Biochemist: The target is a DUF1311 domain-containing protein from the Telluria group.

Target sequence: MMKKVFAALLLCASGSALAYSSCGWHSDLEGVPCLSQEYQRAQRELNDRYSSLTLRLDNRGREQLERSQQEWKKTRVERCTRREGNSIFVDLDCGISRTDTRTRFLKERLDECYRSGCINERLKERP

Starting minibinder: QIEEEFEELMKKEKVVATINRNREIEVRYVDDDDEDDDGELTLEELKFLLDDDILELIRKRLK

Modelled complex:
């Protein structure tokens, strides 16, 4: 009885070491719940980095960041959607990947703010 | 607002959303010869996958 409980705890620790969602190992052809979790994770991380960066910027920096963010959103939608006949297709992997790339860009700008000061000219980029 | 417009379209069975093998969501108007398709998404599932910007684009382009 005690060994079964400890084995279960060890399995949980192993899962934590991988840092994957519950569906990352089974998501080759996968269902909506796994894609939904990954999409929402990407959006949350983006929003967190955006909010953190906004708090470090002056008013001109915030205006520049908002403009580039809106342009980036348009580009993401345009690049990850297509019309074919009477259907609109949304490529979810494209959306997740572009969102993670934007989050990395915002993190790099935030790190610059902490290290040496924010550089408003670099907020114009839309990767 | 835009979510409410999509809810009405799906409730009236005018619009259907499905997911395919390429992990793409296909959104289209229902036509007369539609059958039950694999991978149809409920409104609840669709709301978890798309934000307002994507829903607005889909609404504009479905016309």
């Amino acid at each position: 009885m005690m060994k079964k409980v400890f084995a279960a705890l060890l399995l949980c620790a192993s899962g934590s070491a991988l840092a994957y969602s519950s569906c990352g190992w089974h998501s080759d052809l996968e269902g909506v719940p796994c894609l939904s979790q990954e999409y929402q994770r990407a959006q949350r991380e983006l929003n967190d980095r955006y909010s953190s960066l906004t708090l470090r910027l002056d008013n001109r920096g915030r205006e520049q960041l908002e403009r580039s963010q809106q342009e980036w959103k348009k580009t993401r939608v345009e690049r990850c959607t297509r019309r074919e006949g009477n259907s609109i297709f949304v490529d979810l992997d494209c959306g997740i990947s572009r969102t993670d790339t934007r989050t990395r860009f915002l993190k790099e700008r935030l790190d610059e703010c902490y290290r040496s000061g924010c550089i408003n000219e670099r907020l114009k980029e839309r990767p | 607002q835009i979510e409410e417009e999509f809810e009405e379209l799906m409730k009236k069975e005018k619009v259907v959303a499905t997911i395919n093998r390429n992990r793409e969501i296909e959104v289209r108007y229902v036509d007369d010869d539609d059958e039950d398709d694999d991978g149809e998404l409920t409104l609840e599932e669709l709301k978890f996958l798309l934000d307002d910007d994507i829903l607005e684009l889909i609404r504009k382009r479905l016309k």

Structural biologist: All structures and binding effects here are computed predictions, not measurements.

Biochemist: What does Arg23Met/Glu26Asp/Arg61Phe do to the binder?

Structural biologist: It is predicted to destabilize the complex. In binder strand 2, Met23 keeps the backbone hydrogen bond to target Leu92 but gives up arginine's salt bridge with target Asp93. Asp26 still hydrogen-bonds to target Ser87, while Phe61, in helix 3, loses the bond to target Arg83. The missing polar links may explain the result, so the starting design stays.

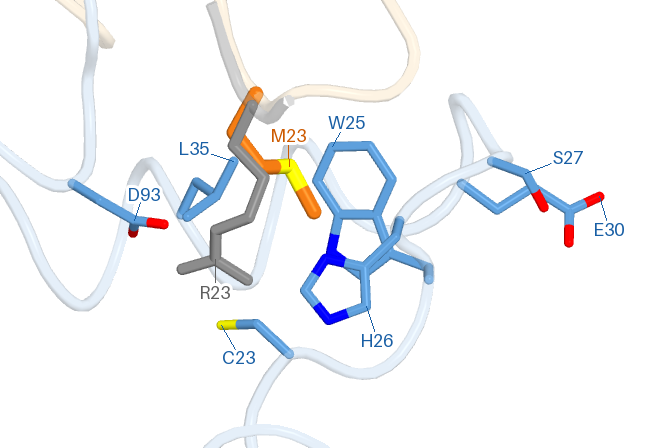
Arg23Met near target Trp25, Leu35 and Asp93, with the old side chain gray, the new one orange and target residues blue. Here and below, any dashes link polar atoms that lie close in one sampled model; the text counts only contacts that most of the models share.

Biochemist: And Glu26Val/Leu50Phe/Leu62Gln?

Structural biologist: Predicted binding is about the same, and these mutations are not kept. Val26 lies against target Phe89 but cannot hydrogen-bond to target Ser87. Phe50 finds no lasting partner, and Gln62 gives up leucine's contact with target Ile88. New bonds from binder Tyr29 to target Asn86 may offset the losses.

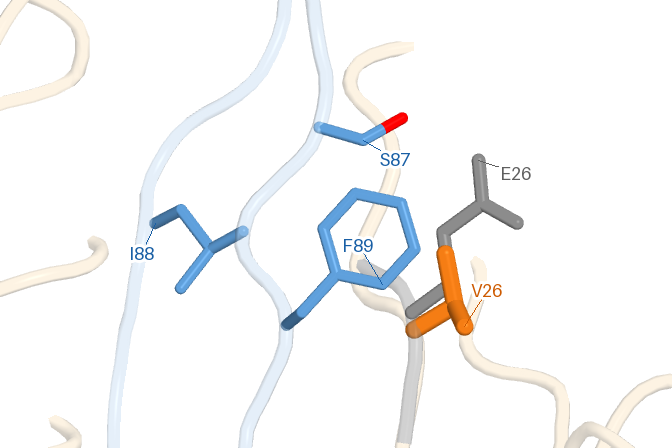
Glu26Val with target Ser87, Ile88 and Phe89.

Biochemist: How does Arg23Gly/Glu26Asp/Phe48Ile fare?

Structural biologist: It is a far poorer predicted binder. No reliable placement emerges, so I can only describe what is at stake: Arg23's salt bridge, Glu26's bond to target Ser87, and Phe48's backbone bonds to target Ser36 and Gln40. Glycine may also loosen the strand.

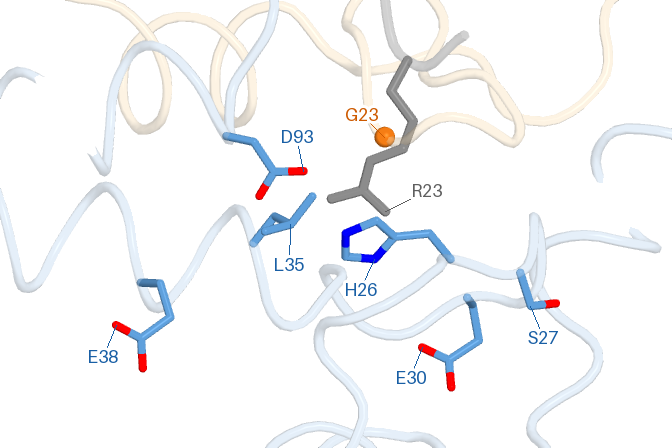
Arg23Gly with target Leu35, Glu38 and Asp93.

Biochemist: What about Asn22Arg/Glu45Phe?

Structural biologist: The calculation shows no real preference, so the starting design remains. Phe45, in helix 2, keeps glutamate's contact with target Val32 and adds target Ser36. However, Arg22 puts a positive charge near target Arg82, and that repulsion could cancel the extra packing.

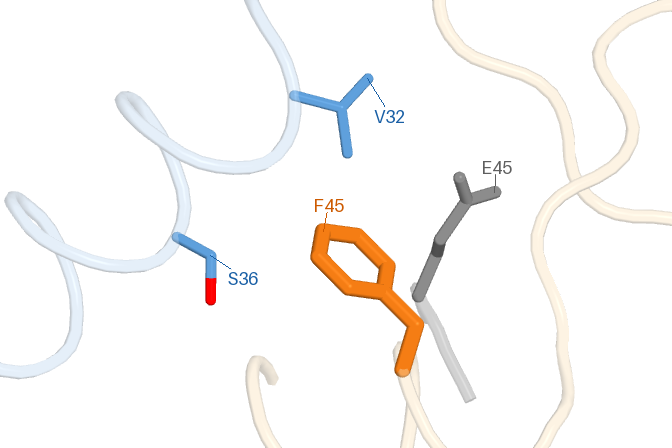
Glu45Phe with target Val32 and Ser36.

Biochemist: Does Arg28His/Asp51Ser change anything?

Structural biologist: Predicted binding hardly moves, and neither mutation is retained. His28 touches target Ser87 as arginine does. Ser51 loses the loop's salt bridge to target Arg76, but binder Asp53 takes it over, suggesting that a neighboring acid can do the same job.

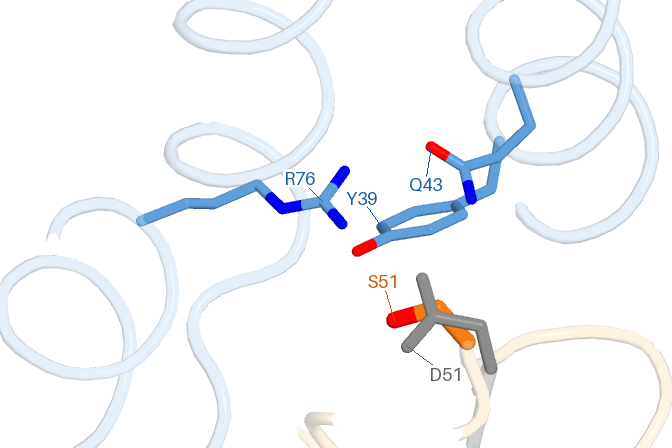
Asp51Ser with target Tyr39, Gln43 and Arg76.

Biochemist: What happens with Arg28Glu/Phe48Asp/Leu49Ser?

Structural biologist: Predicted binding is weaker. In helix 2, Leu49 normally nestles against target Leu35, Ser36 and Leu92. Ser49 instead hydrogen-bonds to target Ser36, Gln40 and Gln43, Asp48 touches target Gln40, and the binder shifts. Glu28 only skims the target. I infer that polar bonds are a poor exchange for burying those leucines, though nothing isolates that effect.

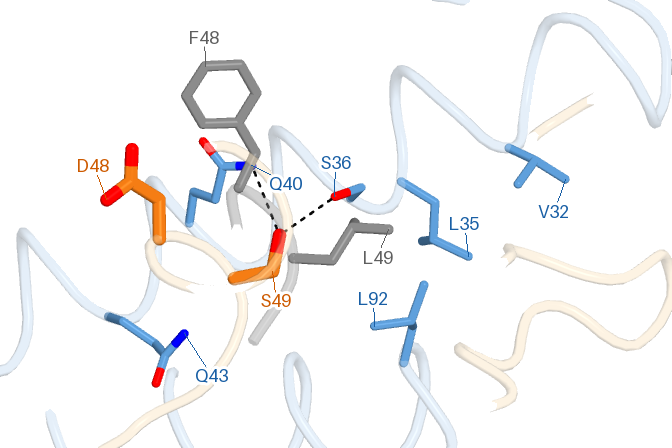
Leu49Ser and Phe48Asp with target Leu35, Ser36, Gln40 and Leu92.

Biochemist: And Leu41Ile alone?

Structural biologist: It is an equivalent predicted binder and is not adopted. This loop leucine touches target Val32, whereas isoleucine makes no consistent contact. The interaction seems dispensable, perhaps because binder Ile19 and Glu45 also cover that valine.

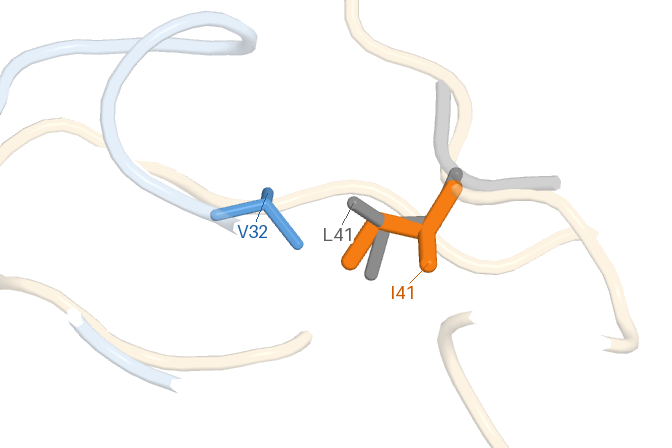
Leu41Ile with target Val32.

Biochemist: How does Glu26Val/Asp38Leu compare?

Structural biologist: It is predicted to stabilize the complex and becomes the best design so far. Val26 again loses target Ser87 and keeps target Phe89, and its branched side chain suits a strand. In a binder loop, Leu38 reaches target Asp28, where aspartate has no stable contact. Removing an acid near another acid may help. Glu26Val also appears in an earlier neutral variant, which hints at Leu38, but the accompanying mutations differ.

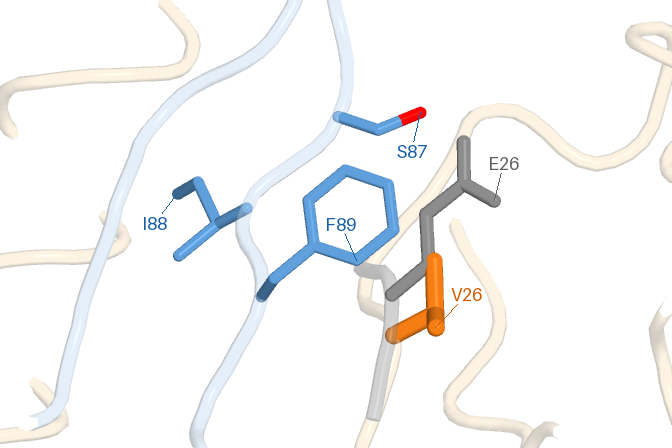
Glu26Val beside target Ser87, Ile88 and Phe89.

Biochemist: Building on that, what does Glu24Gly/Val27Met/Leu49Tyr do?

Structural biologist: It is disfavored by the calculation. Gly24 loses the salt bridge to target Arg82 and the packing along target Phe89, Val90 and Asp91. Met27 preserves the backbone bond to target Ile88. Tyr49 meets target Ser36 instead of Tyr39 and Leu92, and the binder moves. Losing either anchor could account for this.

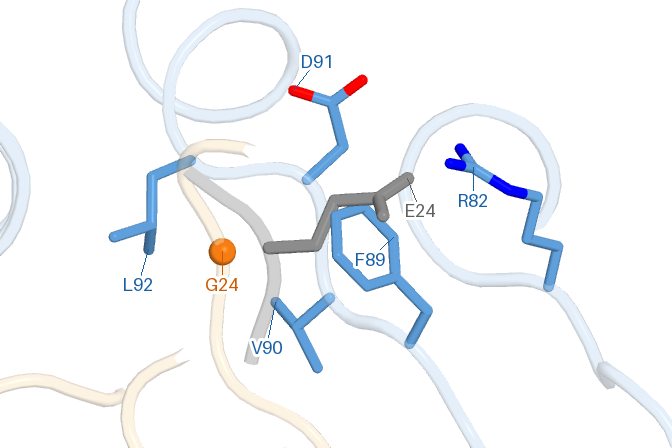
Glu24Gly with target Arg82, Phe89, Val90 and Asp91.

Biochemist: And Gln1Ser/Arg23Gly/Leu49Phe?

Structural biologist: This is a poorer predicted binder than the best design so far. Position 1 stays off the interface, and Phe49 keeps target Leu92 while touching target Val32 and Ser36. Gly23 retains its backbone bond but loses arginine's salt bridges to target Glu38 and Asp93, plus its contact with target Leu35. Every variant replacing Arg23 is disfavored, which implicates that side chain, although it never changes alone.

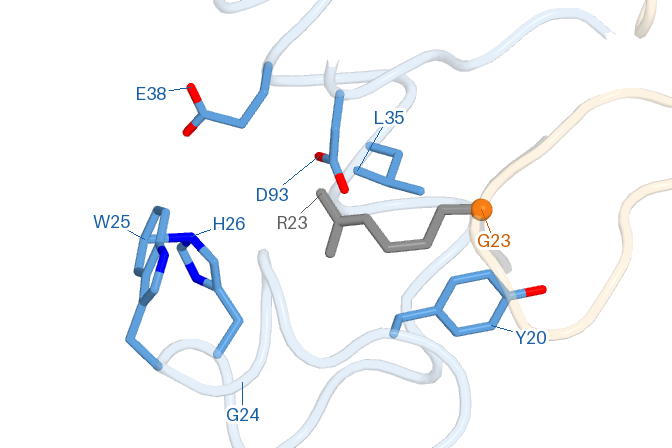
Arg23Gly with target Gly24, Leu35, Glu38 and Asp93.

Biochemist: What comes of Ile25Tyr/Glu45Asp/Ile54Met?

Structural biologist: Predicted binding is much weaker. Tyr25 keeps the backbone bond to target Val90 and the contact with target Leu92. The shorter Asp45 only grazes target Val32, while Met54 gains target Val90. Binder Arg23 and Glu24 lose some packing, so tyrosine may crowd the paired strands, but the contacts do not explain so large a drop.

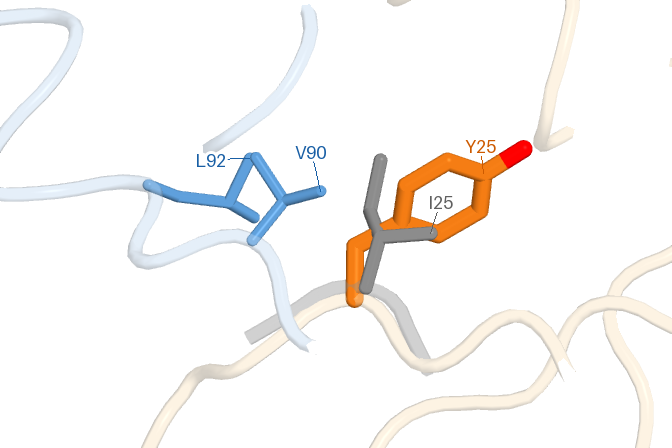
Ile25Tyr with target Val90 and Leu92.

Biochemist: What about Ile19Gly/Asn20Leu/Ile25Arg?

Structural biologist: It is strongly disfavored by the calculation, with no trustworthy docking arrangement. In the best design so far, Ile19 in strand 1 covers target Val32, Asn20 brushes target Phe89, and Ile25 rests against target Leu92. Stripping one hydrophobic side chain and putting a charge in place of another plausibly disrupts this nonpolar patch.

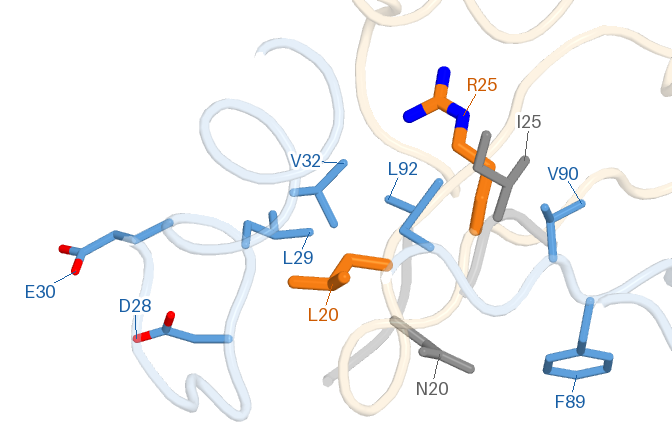
Ile25Arg and Asn20Leu with target Val32, Phe89, Val90 and Leu92.

Biochemist: How does Leu55Ile fare by itself?

Structural biologist: Predicted binding is stronger, making this the best design so far. Neither side chain at this helix 3 position contacts the target consistently. Elsewhere, binder Leu38 gains target Ser27, Leu49 regains target Ser36, and Ile54 regains target Val90. The effect appears indirect, perhaps through the way the helix settles within the binder.

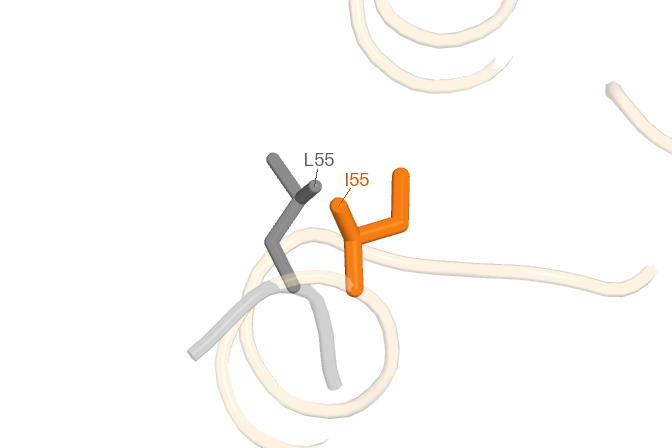
Leu55Ile, with no target residue close enough to draw.

Biochemist: And Glu5Ala/Leu49Phe/Glu56Ala on top of that?

Structural biologist: It is favored by the calculation, and all three mutations carry forward. Phe49 keeps leucine's contacts with target Ser36 and Leu92 and extends to target Leu35 and Tyr39, apparently filling the hydrophobic patch more fully. The alanines, like the glutamates they replace, are off the interface, but may support their helices. Phe49 also occurs in the disfavored Arg23Gly variant, so any benefit seems to depend on context.

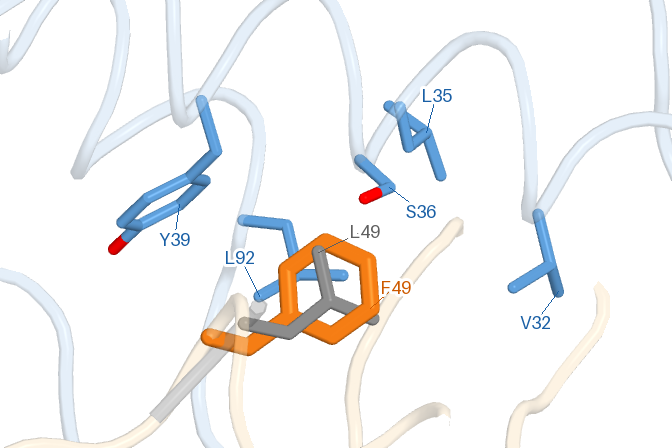
Leu49Phe with target Leu35, Ser36, Tyr39 and Leu92.

Biochemist: What does Asp53Glu do?

Structural biologist: Predicted binding is essentially unchanged, so Asp53 stays. The longer glutamate in helix 3 lies against target Lys73, Lys74 and Val77, which aspartate only approaches. No salt bridge appears, and these probably exposed contacts seem to add little.

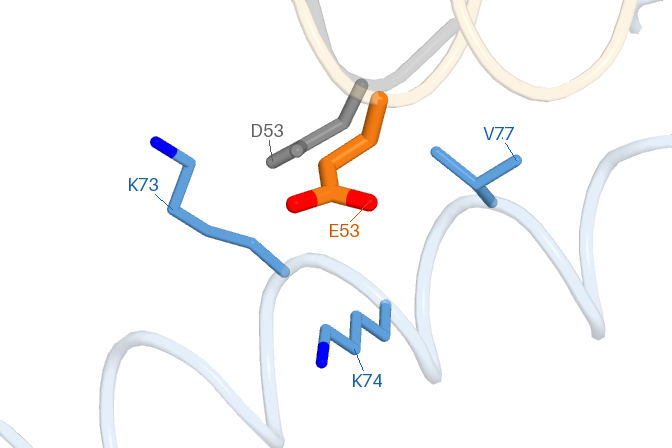
Asp53Glu with target Lys73, Lys74 and Val77.

Biochemist: And Leu50Phe alone?

Structural biologist: It is neither favored nor disfavored by the calculation, and Leu50 remains. The ring reaches from the binder loop to target Val90, which leucine does not consistently touch. Extra hydrophobic contact is evidently not always enough.

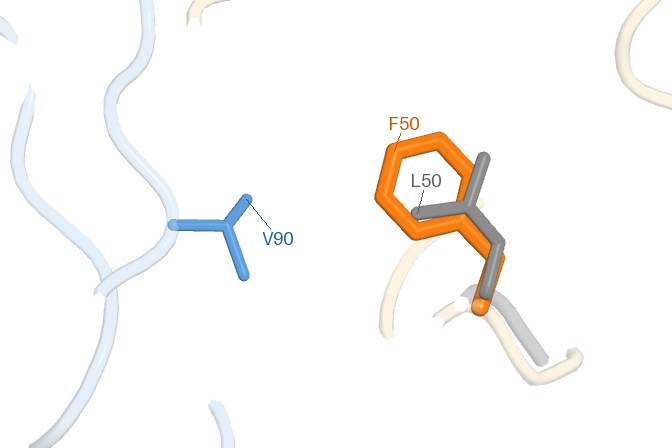
Leu50Phe with target Val90.

Biochemist: How about Val27Ile/Lys47Glu/Asp52Pro?

Structural biologist: It is predicted to destabilize the complex severely. Ile27 keeps the backbone bond to target Ile88, and positions 47 and 52 remain off the interface. Yet binder Arg23 loses target Leu35 and its backbone bond to target Leu92. Proline in helix 3, the charge reversal or the bulkier strand residue might distort the binder, but their effects cannot be separated.

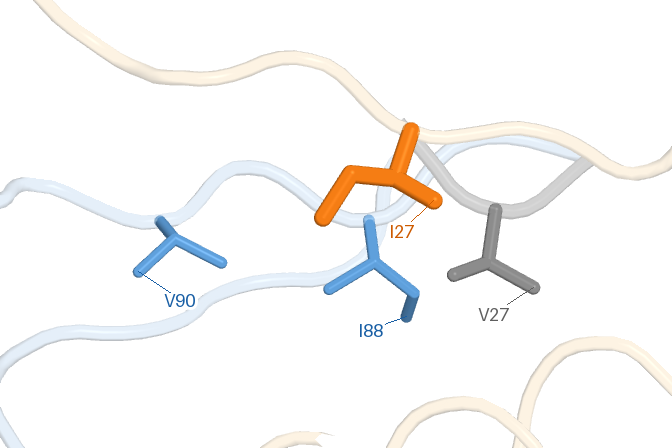
Val27Ile with target Ile88 and Val90.

Biochemist: What is the result of Arg21Lys/Arg28Glu?

Structural biologist: Predicted binding is far weaker. Lys21 loses a faint contact with target Ser27, Glu28 stays as marginal near target Ser87 as arginine, and binder Leu38 parts from target Asp28. These small changes do not explain the size of the loss. Both variants containing Glu28 are disfavored while the His28 variant is neutral, so negative charge there may be unwelcome.

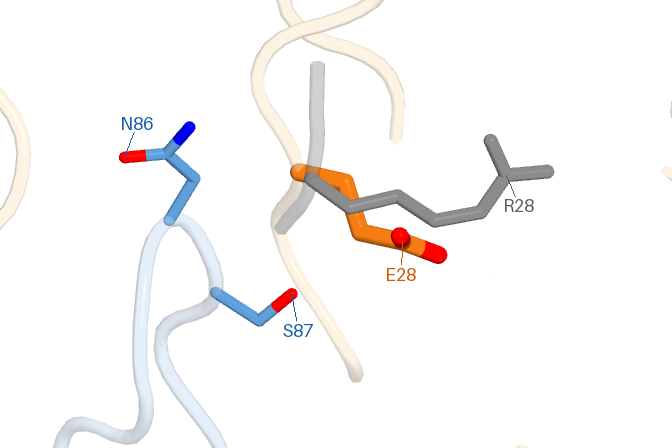
Arg28Glu with target Asn86 and Ser87.

Biochemist: Which design is best overall?

Structural biologist: The one carrying Glu5Ala/Glu26Val/Asp38Leu/Leu49Phe/Leu55Ile/Glu56Ala. It is a far better predicted binder than the starting design, with a confidently modelled interface.

Its sequence: QIEEAFEELMKKEKVVATINRNREIVVRYVDDDDEDDLGELTLEELKFFLDDDIIALIRKRLK

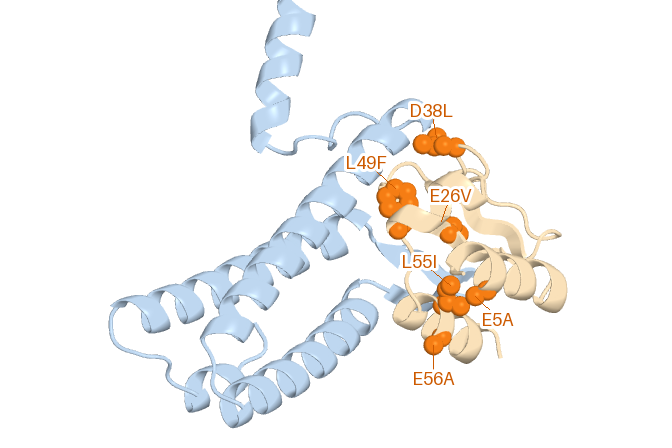
The whole final complex, with the target pale blue, the binder pale orange and side chains that differ from the start as orange spheres.

Biochemist: So what does this target want from a binder?

Structural biologist: The predictions favor a binder strand whose positions 23, 25 and 27 pair through the backbone with target Leu92, Val90 and Ile88. They favor arginine at 23 and glutamate at 24, facing target Asp93 and Arg82, with compact hydrophobic side chains at 25 to 27.

Around that strand, the favored design buries nonpolar surface. Binder Ile19 covers target Leu29 and Val32, and Phe49 sits against target Leu35, Tyr39 and Leu92. Binder Ile54, Leu57, Ile58 and Leu62 cover target Val77, Thr81 and Ile88, while Arg61 bonds to target Arg83. An acid near binder position 51 serves target Arg76. Leucine at 38 accompanies a predicted gain, and isoleucine at 55 gives one on its own.

The calculation disfavors variants that replace Arg23, put glycine in the strands, place tyrosine or arginine at 25, or put serine or tyrosine at 49. Glutamate at 28 and the Val27Ile/Lys47Glu/Asp52Pro combination are also best avoided. These warnings all come from combined mutations, so the blame on any single residue remains an inference.